User: Which surface does the binder cover on this target, a type III secretion protein from Dokdonella?

Target: MKRFPLEPLCRVRDLRLEAIQKRVSECRAEVAQAEQRRDLAKQARSDVGDRRRAHLQACESALDDPQRLAPDWLERAERHRLWLDGEIVRSDAAVAAAERDVVQAEAKLREEIVQLRRAQAKVDALEKFRGDWSRRHQAEQERREEQDGEELYRVPAHAMR

Starting binder: MSEEEEQIFDQLDDLFDDYMAKKKHIEHHHHGDDVEEDLQKLRPEFIAKAEKLLEKLEKLKKQ

Predicted starting complex, target first:
Amino acid sequence: MKRFPLEPLCRVRDLRLEAIQKRVSECRAEVAQAEQRRDLAKQARSDVGDRRRAHLQACESALDDPQRLAPDWLERAERHRLWLDGEIVRSDAAVAAAERDVVQAEAKLREEIVQLRRAQAKVDALEKFRGDWSRRHQAEQERREEQDGEELYRVPAHAMR
Amino acid sequence: MSEEEEQIFDQLDDLFDDYMAKKKHIEHHHHGDDVEEDLQKLRPEFIAKAEKLLEKLEKLKKQ
Repeated sequence: MKRFPLEPLCRVRDLRLEAIQKRVSECRAEVAQAEQRRDLAKQARSDVGDRRRAHLQACESALDDPQRLAPDWLERAERHRLWLDGEIVRSDAAVAAAERDVVQAEAKLREEIVQLRRAQAKVDALEKFRGDWSRRHQAEQERREEQDGEELYRVPAHAMR
Repeated sequence: MSEEEEQIFDQLDDLFDDYMAKKKHIEHHHHGDDVEEDLQKLRPEFIAKAEKLLEKLEKLKKQ
């Protein structure tokens, strides 16, 4: 029985497909990690916004009774507000950077999925060719075995005498 | 796998893809008995080229 002559190519295409599948899995993990970082950055931005609103409301309430304020209260309140404004700017920038990272990771994943589909199609085409080859080879072998069997059953006319 | 072996597999891979593209072209643009006749011409040419590449691969593995 003859072996499929392109069997080494089948193995290489399978190995290449497995390597791409691993790369796609890694890219999916990178997307998930980027999405987690984005969600954390968005939560941090929301938290800073909440702290700024709470500080401004506390300042408004404190100014309703100014006789209770320490002598340096205004300077400290303004310094804290400026610090919160800076945190909002930094957290807005962090969200924007995290969003760009997600877009970049998703683009990389899409490119690898195209390569995965191409590699899978290559494996499928070669497997189809292997199936066609095997059926053709089997049919030819059966015809040869039938022909050889007929020759064995034929008794030469001189031998039947 | 060596770089030389990988190049041979790349050539074999390209050869098979070229064969499949030609086969699809024949199947979609030719008619009736011409399809099988043309495929019977294409198949031996592909096999001969593939066997040469596989022989090169076998020689590399024995070295």

Expert: It covers a hydrophobic patch formed by the target's Leu6, Pro8, Leu9, Val12, Ala125, Leu126 and Phe129, bordered by the positively charged Arg13, Arg16, Lys122 and Arg136. The binder's first helix supplies most contacts, helped by its second. All structures and binding outcomes here are computed predictions, not measurements.

User: What does changing the binder's Phe9 to Leu do?

Expert: It ranks better and becomes the working design. In the first helix, Phe9 lies against the target's Pro8, Leu9 and Val12, while leucine keeps Pro8 and Val12. The binder's Asp13 now reaches the target's Leu9 and Arg16, and its Phe16 reaches Leu6, so the smaller side chain may let the helix settle more snugly.

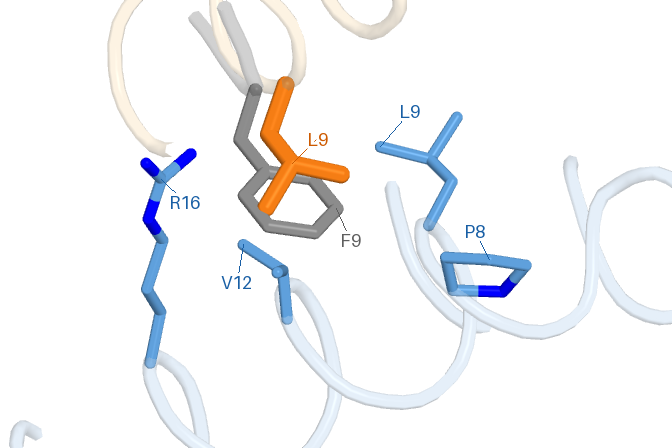
Phe9 to Leu near the target's Pro8, Leu9, Val12 and Arg16, with the old side chain gray, the new orange and the target blue. Throughout, dashed lines are the polar contacts of just the one model drawn; the text follows the consensus of the predictions, so the two can differ.

User: And Leu9 to Arg, Leu12 to Tyr, Leu54 to Phe and Leu57 to Lys together?

Expert: This design underperforms badly in silico, with no reliable placement on the target. These binder leucines cover the target's Pro5, Leu6, Pro8, Leu9 and Val12. Charge and bulk probably suit that greasy surface poorly, though no single edit can be blamed.

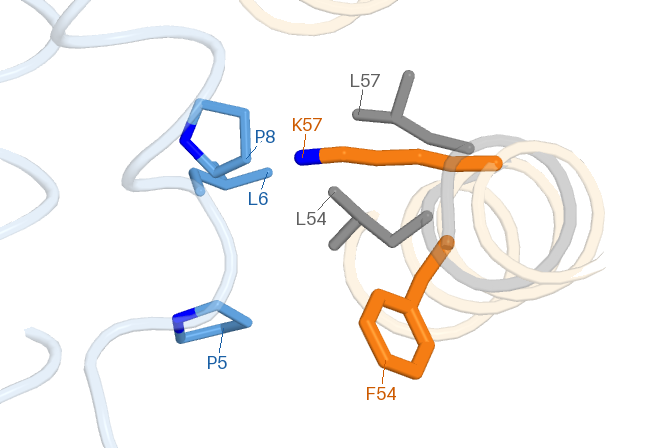
Leu54 to Phe and Leu57 to Lys, overlaid on the earlier pose near the target's Pro5, Leu6 and Pro8.

User: What about Phe16 to Tyr alone?

Expert: It is predicted to weaken binding sharply, and the binding mode becomes uncertain. The binder's Phe16 nestles among the target's Leu6, Leu9, Arg13, Ala125, Leu126 and Phe129. That enclosed site may have no room for a hydroxyl at the ring's tip.

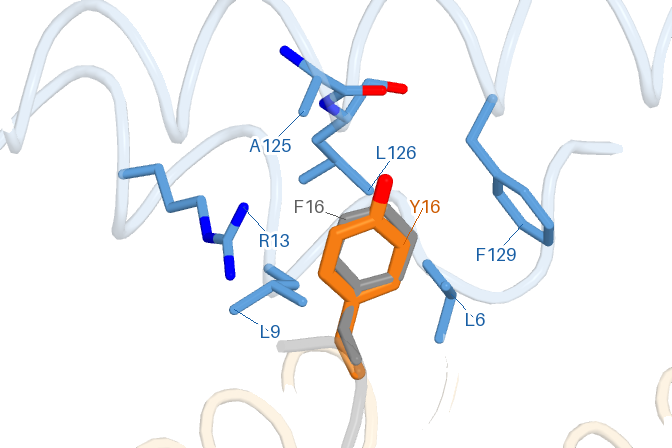
Phe16 to Tyr among the target's Leu6, Leu9, Arg13, Ala125, Leu126 and Phe129.

User: How do Asp13 to Asn, Phe16 to Gln, Met20 to Tyr and Leu57 to Arg fare?

Expert: They rank far worse. The binder shifts, and Asn13 hydrogen-bonds to the target's Arg13 in place of salt bridges to Arg13, Arg16 and Lys122. Gln16 also bonds to Arg13 but loses most of the ring's hydrophobic contacts, and Arg57 leaves the target's Pro8. Tyr20's new hydrogen bond to the target's Ala125 backbone apparently cannot compensate.

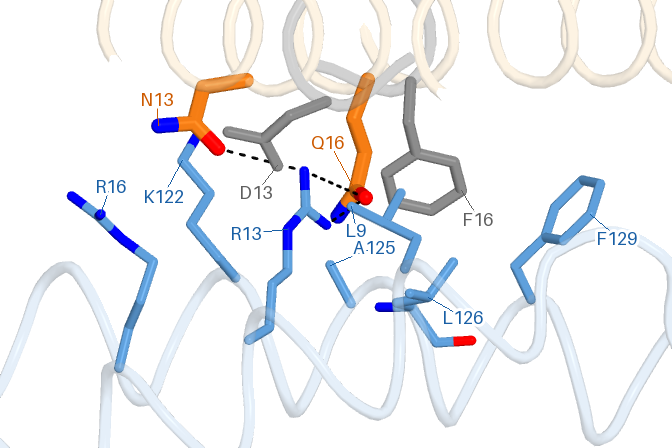
Phe16 to Gln and Asp13 to Asn near the target's Arg13, Arg16, Lys122 and Phe129.

User: What about Asp10 to Glu, Asp17 to Glu, Arg43 to Asn and Leu57 to Phe?

Expert: The design is far inferior by the score. Glu10 still pairs with the target's Arg16 and Phe57 still meets its Pro8, but Glu17 keeps Arg13 while losing Lys122. Asn43 gives up the target's Asp132 and Arg136, and the binder's Leu9 slips off Pro8. These losses may add up.

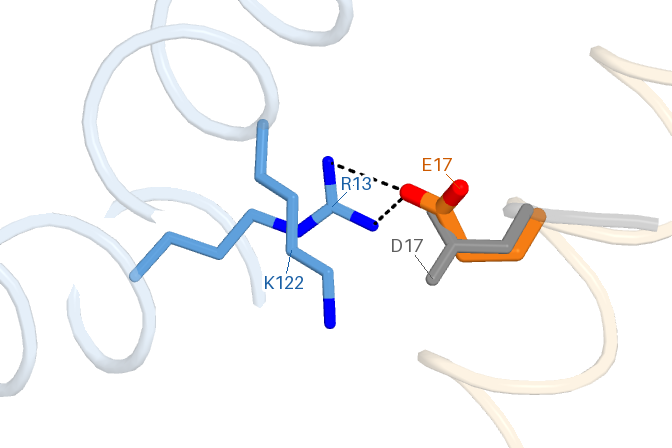
Asp17 to Glu beside the target's Arg13 and Lys122.

User: And Arg43 to Tyr by itself?

Expert: It ranks about level, so the working design stays. In the second helix, Arg43 pairs with the target's Asp132 but sits near the like-charged Arg136. Tyrosine trades both for contact with Phe129 and a hydrogen bond to Arg136, seemingly an even exchange.

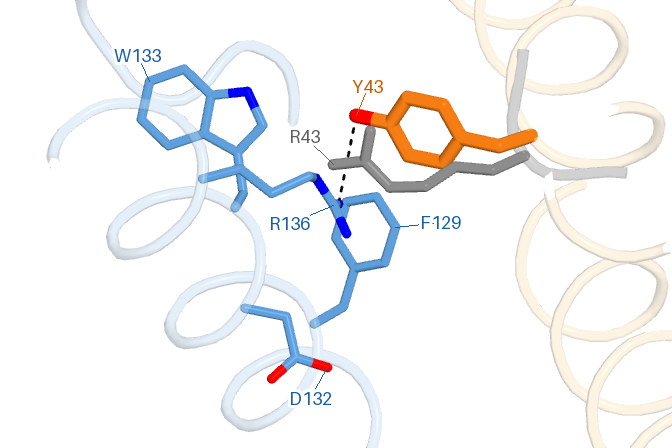
Arg43 to Tyr near the target's Phe129, Asp132, Trp133 and Arg136.

User: What happens with Leu12 to Ile, Asp13 to Leu, Phe16 to Ile and Ala50 to Phe?

Expert: Predicted binding weakens greatly, and no dependable complex emerges. The binder loses Asp13's charge and Phe16's ring, while reshaping positions 12 and 50 beside the target's Leu6. Any of these could be responsible.

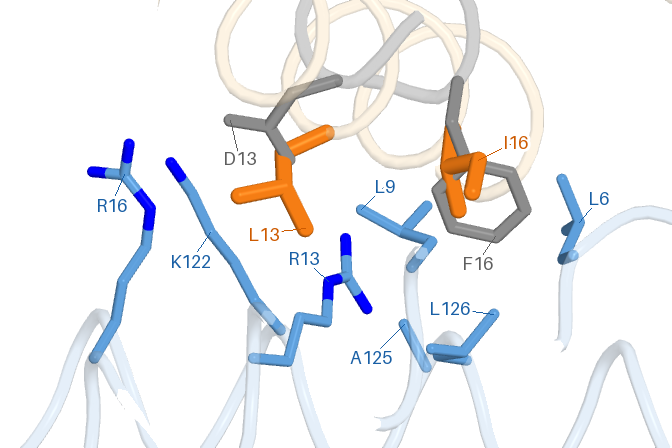
Phe16 to Ile and Asp13 to Leu near the target's Leu9, Arg13, Arg16 and Lys122.

User: And Asp13 to Ser, Arg43 to Met, Ala50 to Gln and Glu51 to Ile?

Expert: This design underperforms in silico. Ser13 hydrogen-bonds to the target's Arg13 but cannot form salt bridges, a plausible cost even though the binder's Glu6 picks up Arg16. Met43 only grazes the target's Arg136, Gln50 meets its Leu6 as the binder's Phe46 loses that contact, and position 51 stays uninvolved.

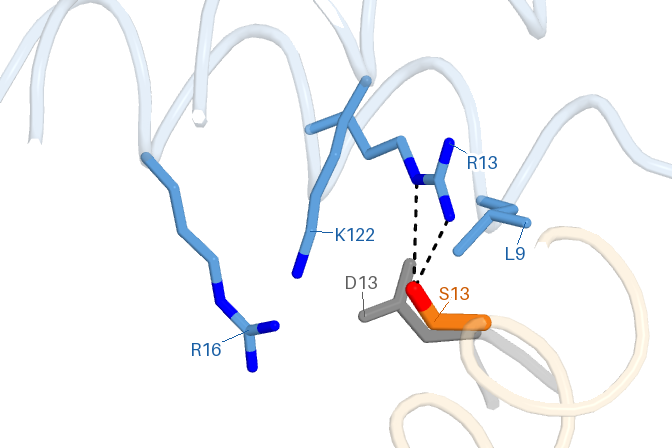
Asp13 to Ser beside the target's Leu9, Arg13, Arg16 and Lys122.

User: How about Phe16 to His, Arg43 to Tyr, Ile47 to Met and Lys59 to Ala?

Expert: This outperforms the working design in silico and replaces it, carrying all four edits forward. His16 keeps a flat ring in the site, losing the target's Leu6 but hydrogen-bonding to its Arg13. Tyr43 and Met47 both gain the target's Phe129, and the binder's Met20 settles against Ala125. Position 59 makes no lasting contact. Tyr43 alone was neutral, and the others are not isolated, so the credit belongs to the combination.

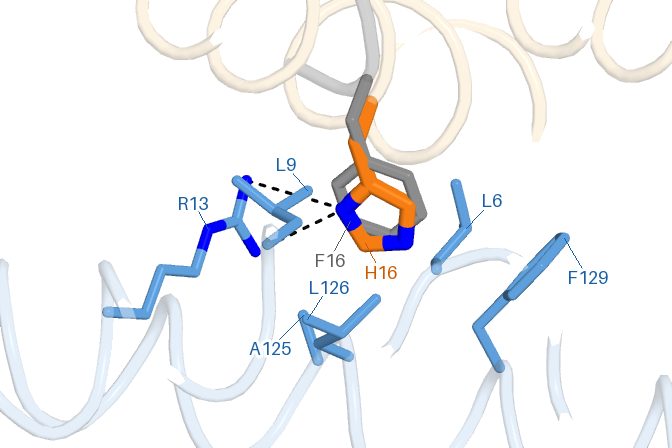
Phe16 to His among the target's Leu6, Leu9, Arg13, Ala125, Leu126 and Phe129.

User: What does Asp18 to Gly do?

Expert: The ranking hardly moves, and the edit is not kept. Glycine can loosen a helix, but neither residue engages the target from this first-helix position.

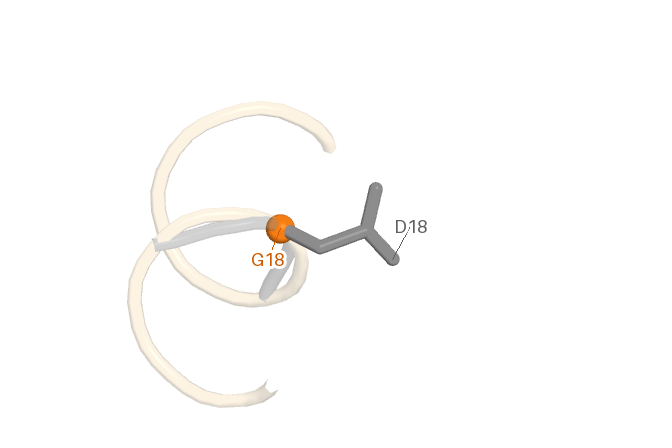
Asp18 to Gly, with no target residue close enough to draw.

User: And Met1 to Phe, Leu9 to Tyr, His16 to Leu and Ala50 to Phe?

Expert: They rank much worse, leaving the binder's position unresolved. Leu16 lacks the ring and the hydrogen bond to the target's Arg13. Larger side chains at binder positions 1, 9 and 50 might also crowd the target's Val12, Pro8 and Leu6.

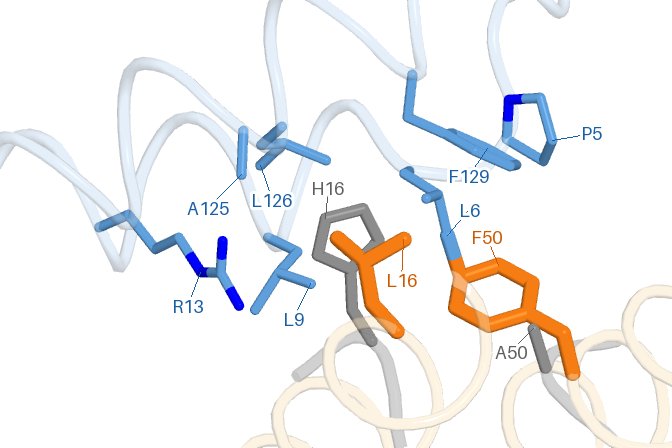
His16 to Leu and Ala50 to Phe near the target's Leu6, Arg13 and Phe129.

User: What about Pro44 to Asn?

Expert: It is comparable by the score and is not adopted. Neither residue holds the target from this second-helix position, although the binder's Gln40 gains a hydrogen bond to the target's Arg136.

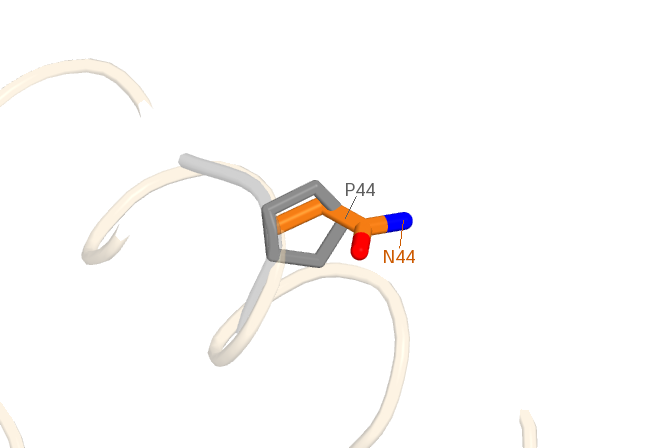
Pro44 to Asn, with no target residue within drawing range.

User: How do Leu12 to Lys, Asp13 to Ile, Tyr19 to Met and Leu57 to Glu compare?

Expert: They underperform heavily in silico, without a trustworthy pose. Charges replace leucines that covered the target's Leu6, Leu9 and Pro8, Asp13's carboxylate disappears, and Tyr19's ring no longer faces the target's Phe129. Several mismatches probably combine.

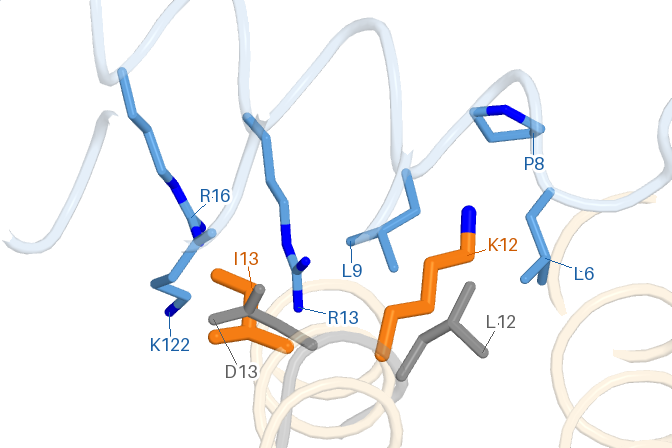
Asp13 to Ile and Leu12 to Lys, overlaid on the earlier pose near the target's Leu6, Leu9, Arg13 and Lys122.

User: And His28 to Lys?

Expert: Predicted binding is essentially unchanged, as is the working design. This first-helix position has no steady contact with the target before or after.

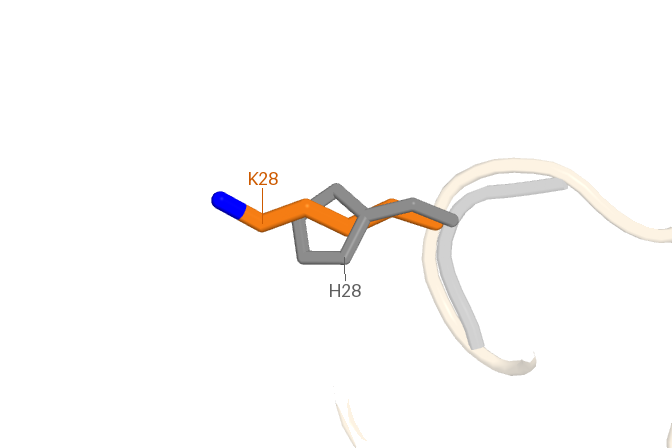
His28 to Lys, with no target residue near enough to show.

User: What about its neighbor, His29 to Asn?

Expert: It ranks about the same and is left out. Both side chains stay clear of the target.

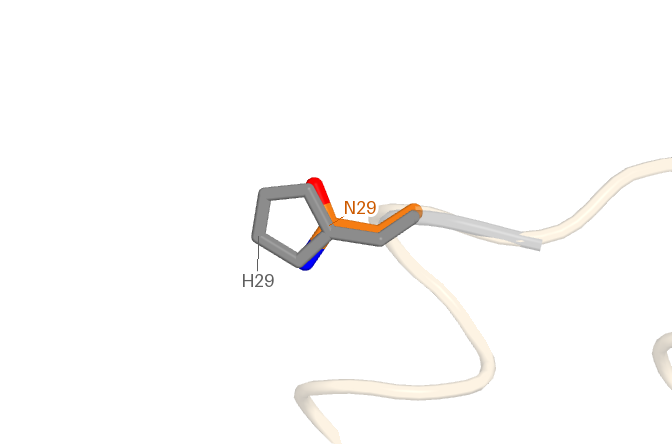
His29 to Asn, with no target residue close enough to appear.

User: And Asp17 to Asn, Tyr19 to Ala, Met20 to Leu and Leu57 to Ala?

Expert: The result is greatly inferior by the score and is discarded. Asn17 exchanges salt bridges with the target's Arg13 and Lys122 for a hydrogen bond to Arg13. Leu20 keeps the target's Ala125, but the alanines lose Phe129 and Pro8, and the binder's His16 loses the target's Leu9 and Phe129. Thinner packing and lost charge probably both contribute.

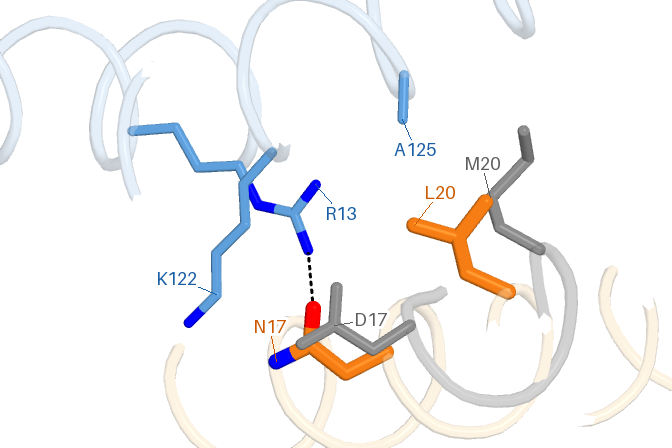
Asp17 to Asn and Met20 to Leu near the target's Arg13, Lys122 and Ala125.

User: Which design comes out best overall?

Expert: The one carrying Phe9 to Leu, Phe16 to His, Arg43 to Tyr, Ile47 to Met and Lys59 to Ala. It ranks better than the start, with a confidently predicted interface.

Final binder: MSEEEEQILDQLDDLHDDYMAKKKHIEHHHHGDDVEEDLQKLYPEFMAKAEKLLEKLEALKKQ

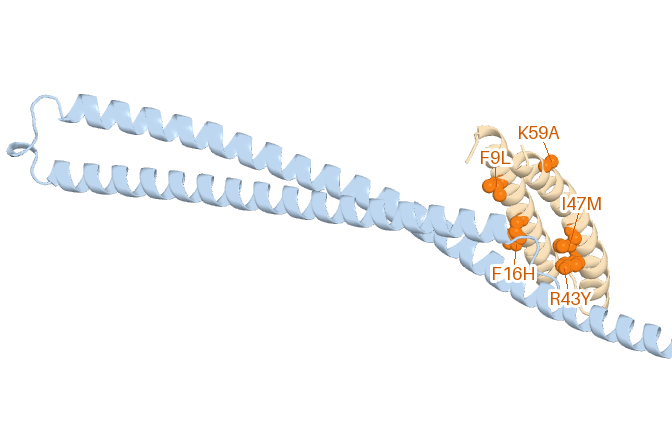
The final complex, with the target pale blue, the binder pale orange and side chains that differ from the start as orange spheres.

User: So what does this target want from a binder?

Expert: The predictions favor leucines at binder positions 9, 12, 54 and 57 over the target's hydrophobic stretch from Pro5 to Val12, and aspartates at 10, 13 and 17 facing its Arg13, Arg16 and Lys122. They favor a compact ring, His or Phe, at binder position 16, with Met20 against the target's Ala125 and Tyr19, Tyr43, Phe46 and Met47 around its Phe129. Single edits at binder positions 18, 28, 29 and 44 matter little.

They disfavor tyrosine at 16. On the less certain evidence of combined edits, they also disfavor removing the ring there, neutralizing Asp13 or Asp17, enlarging Ala50, and putting charges in place of the interface leucines.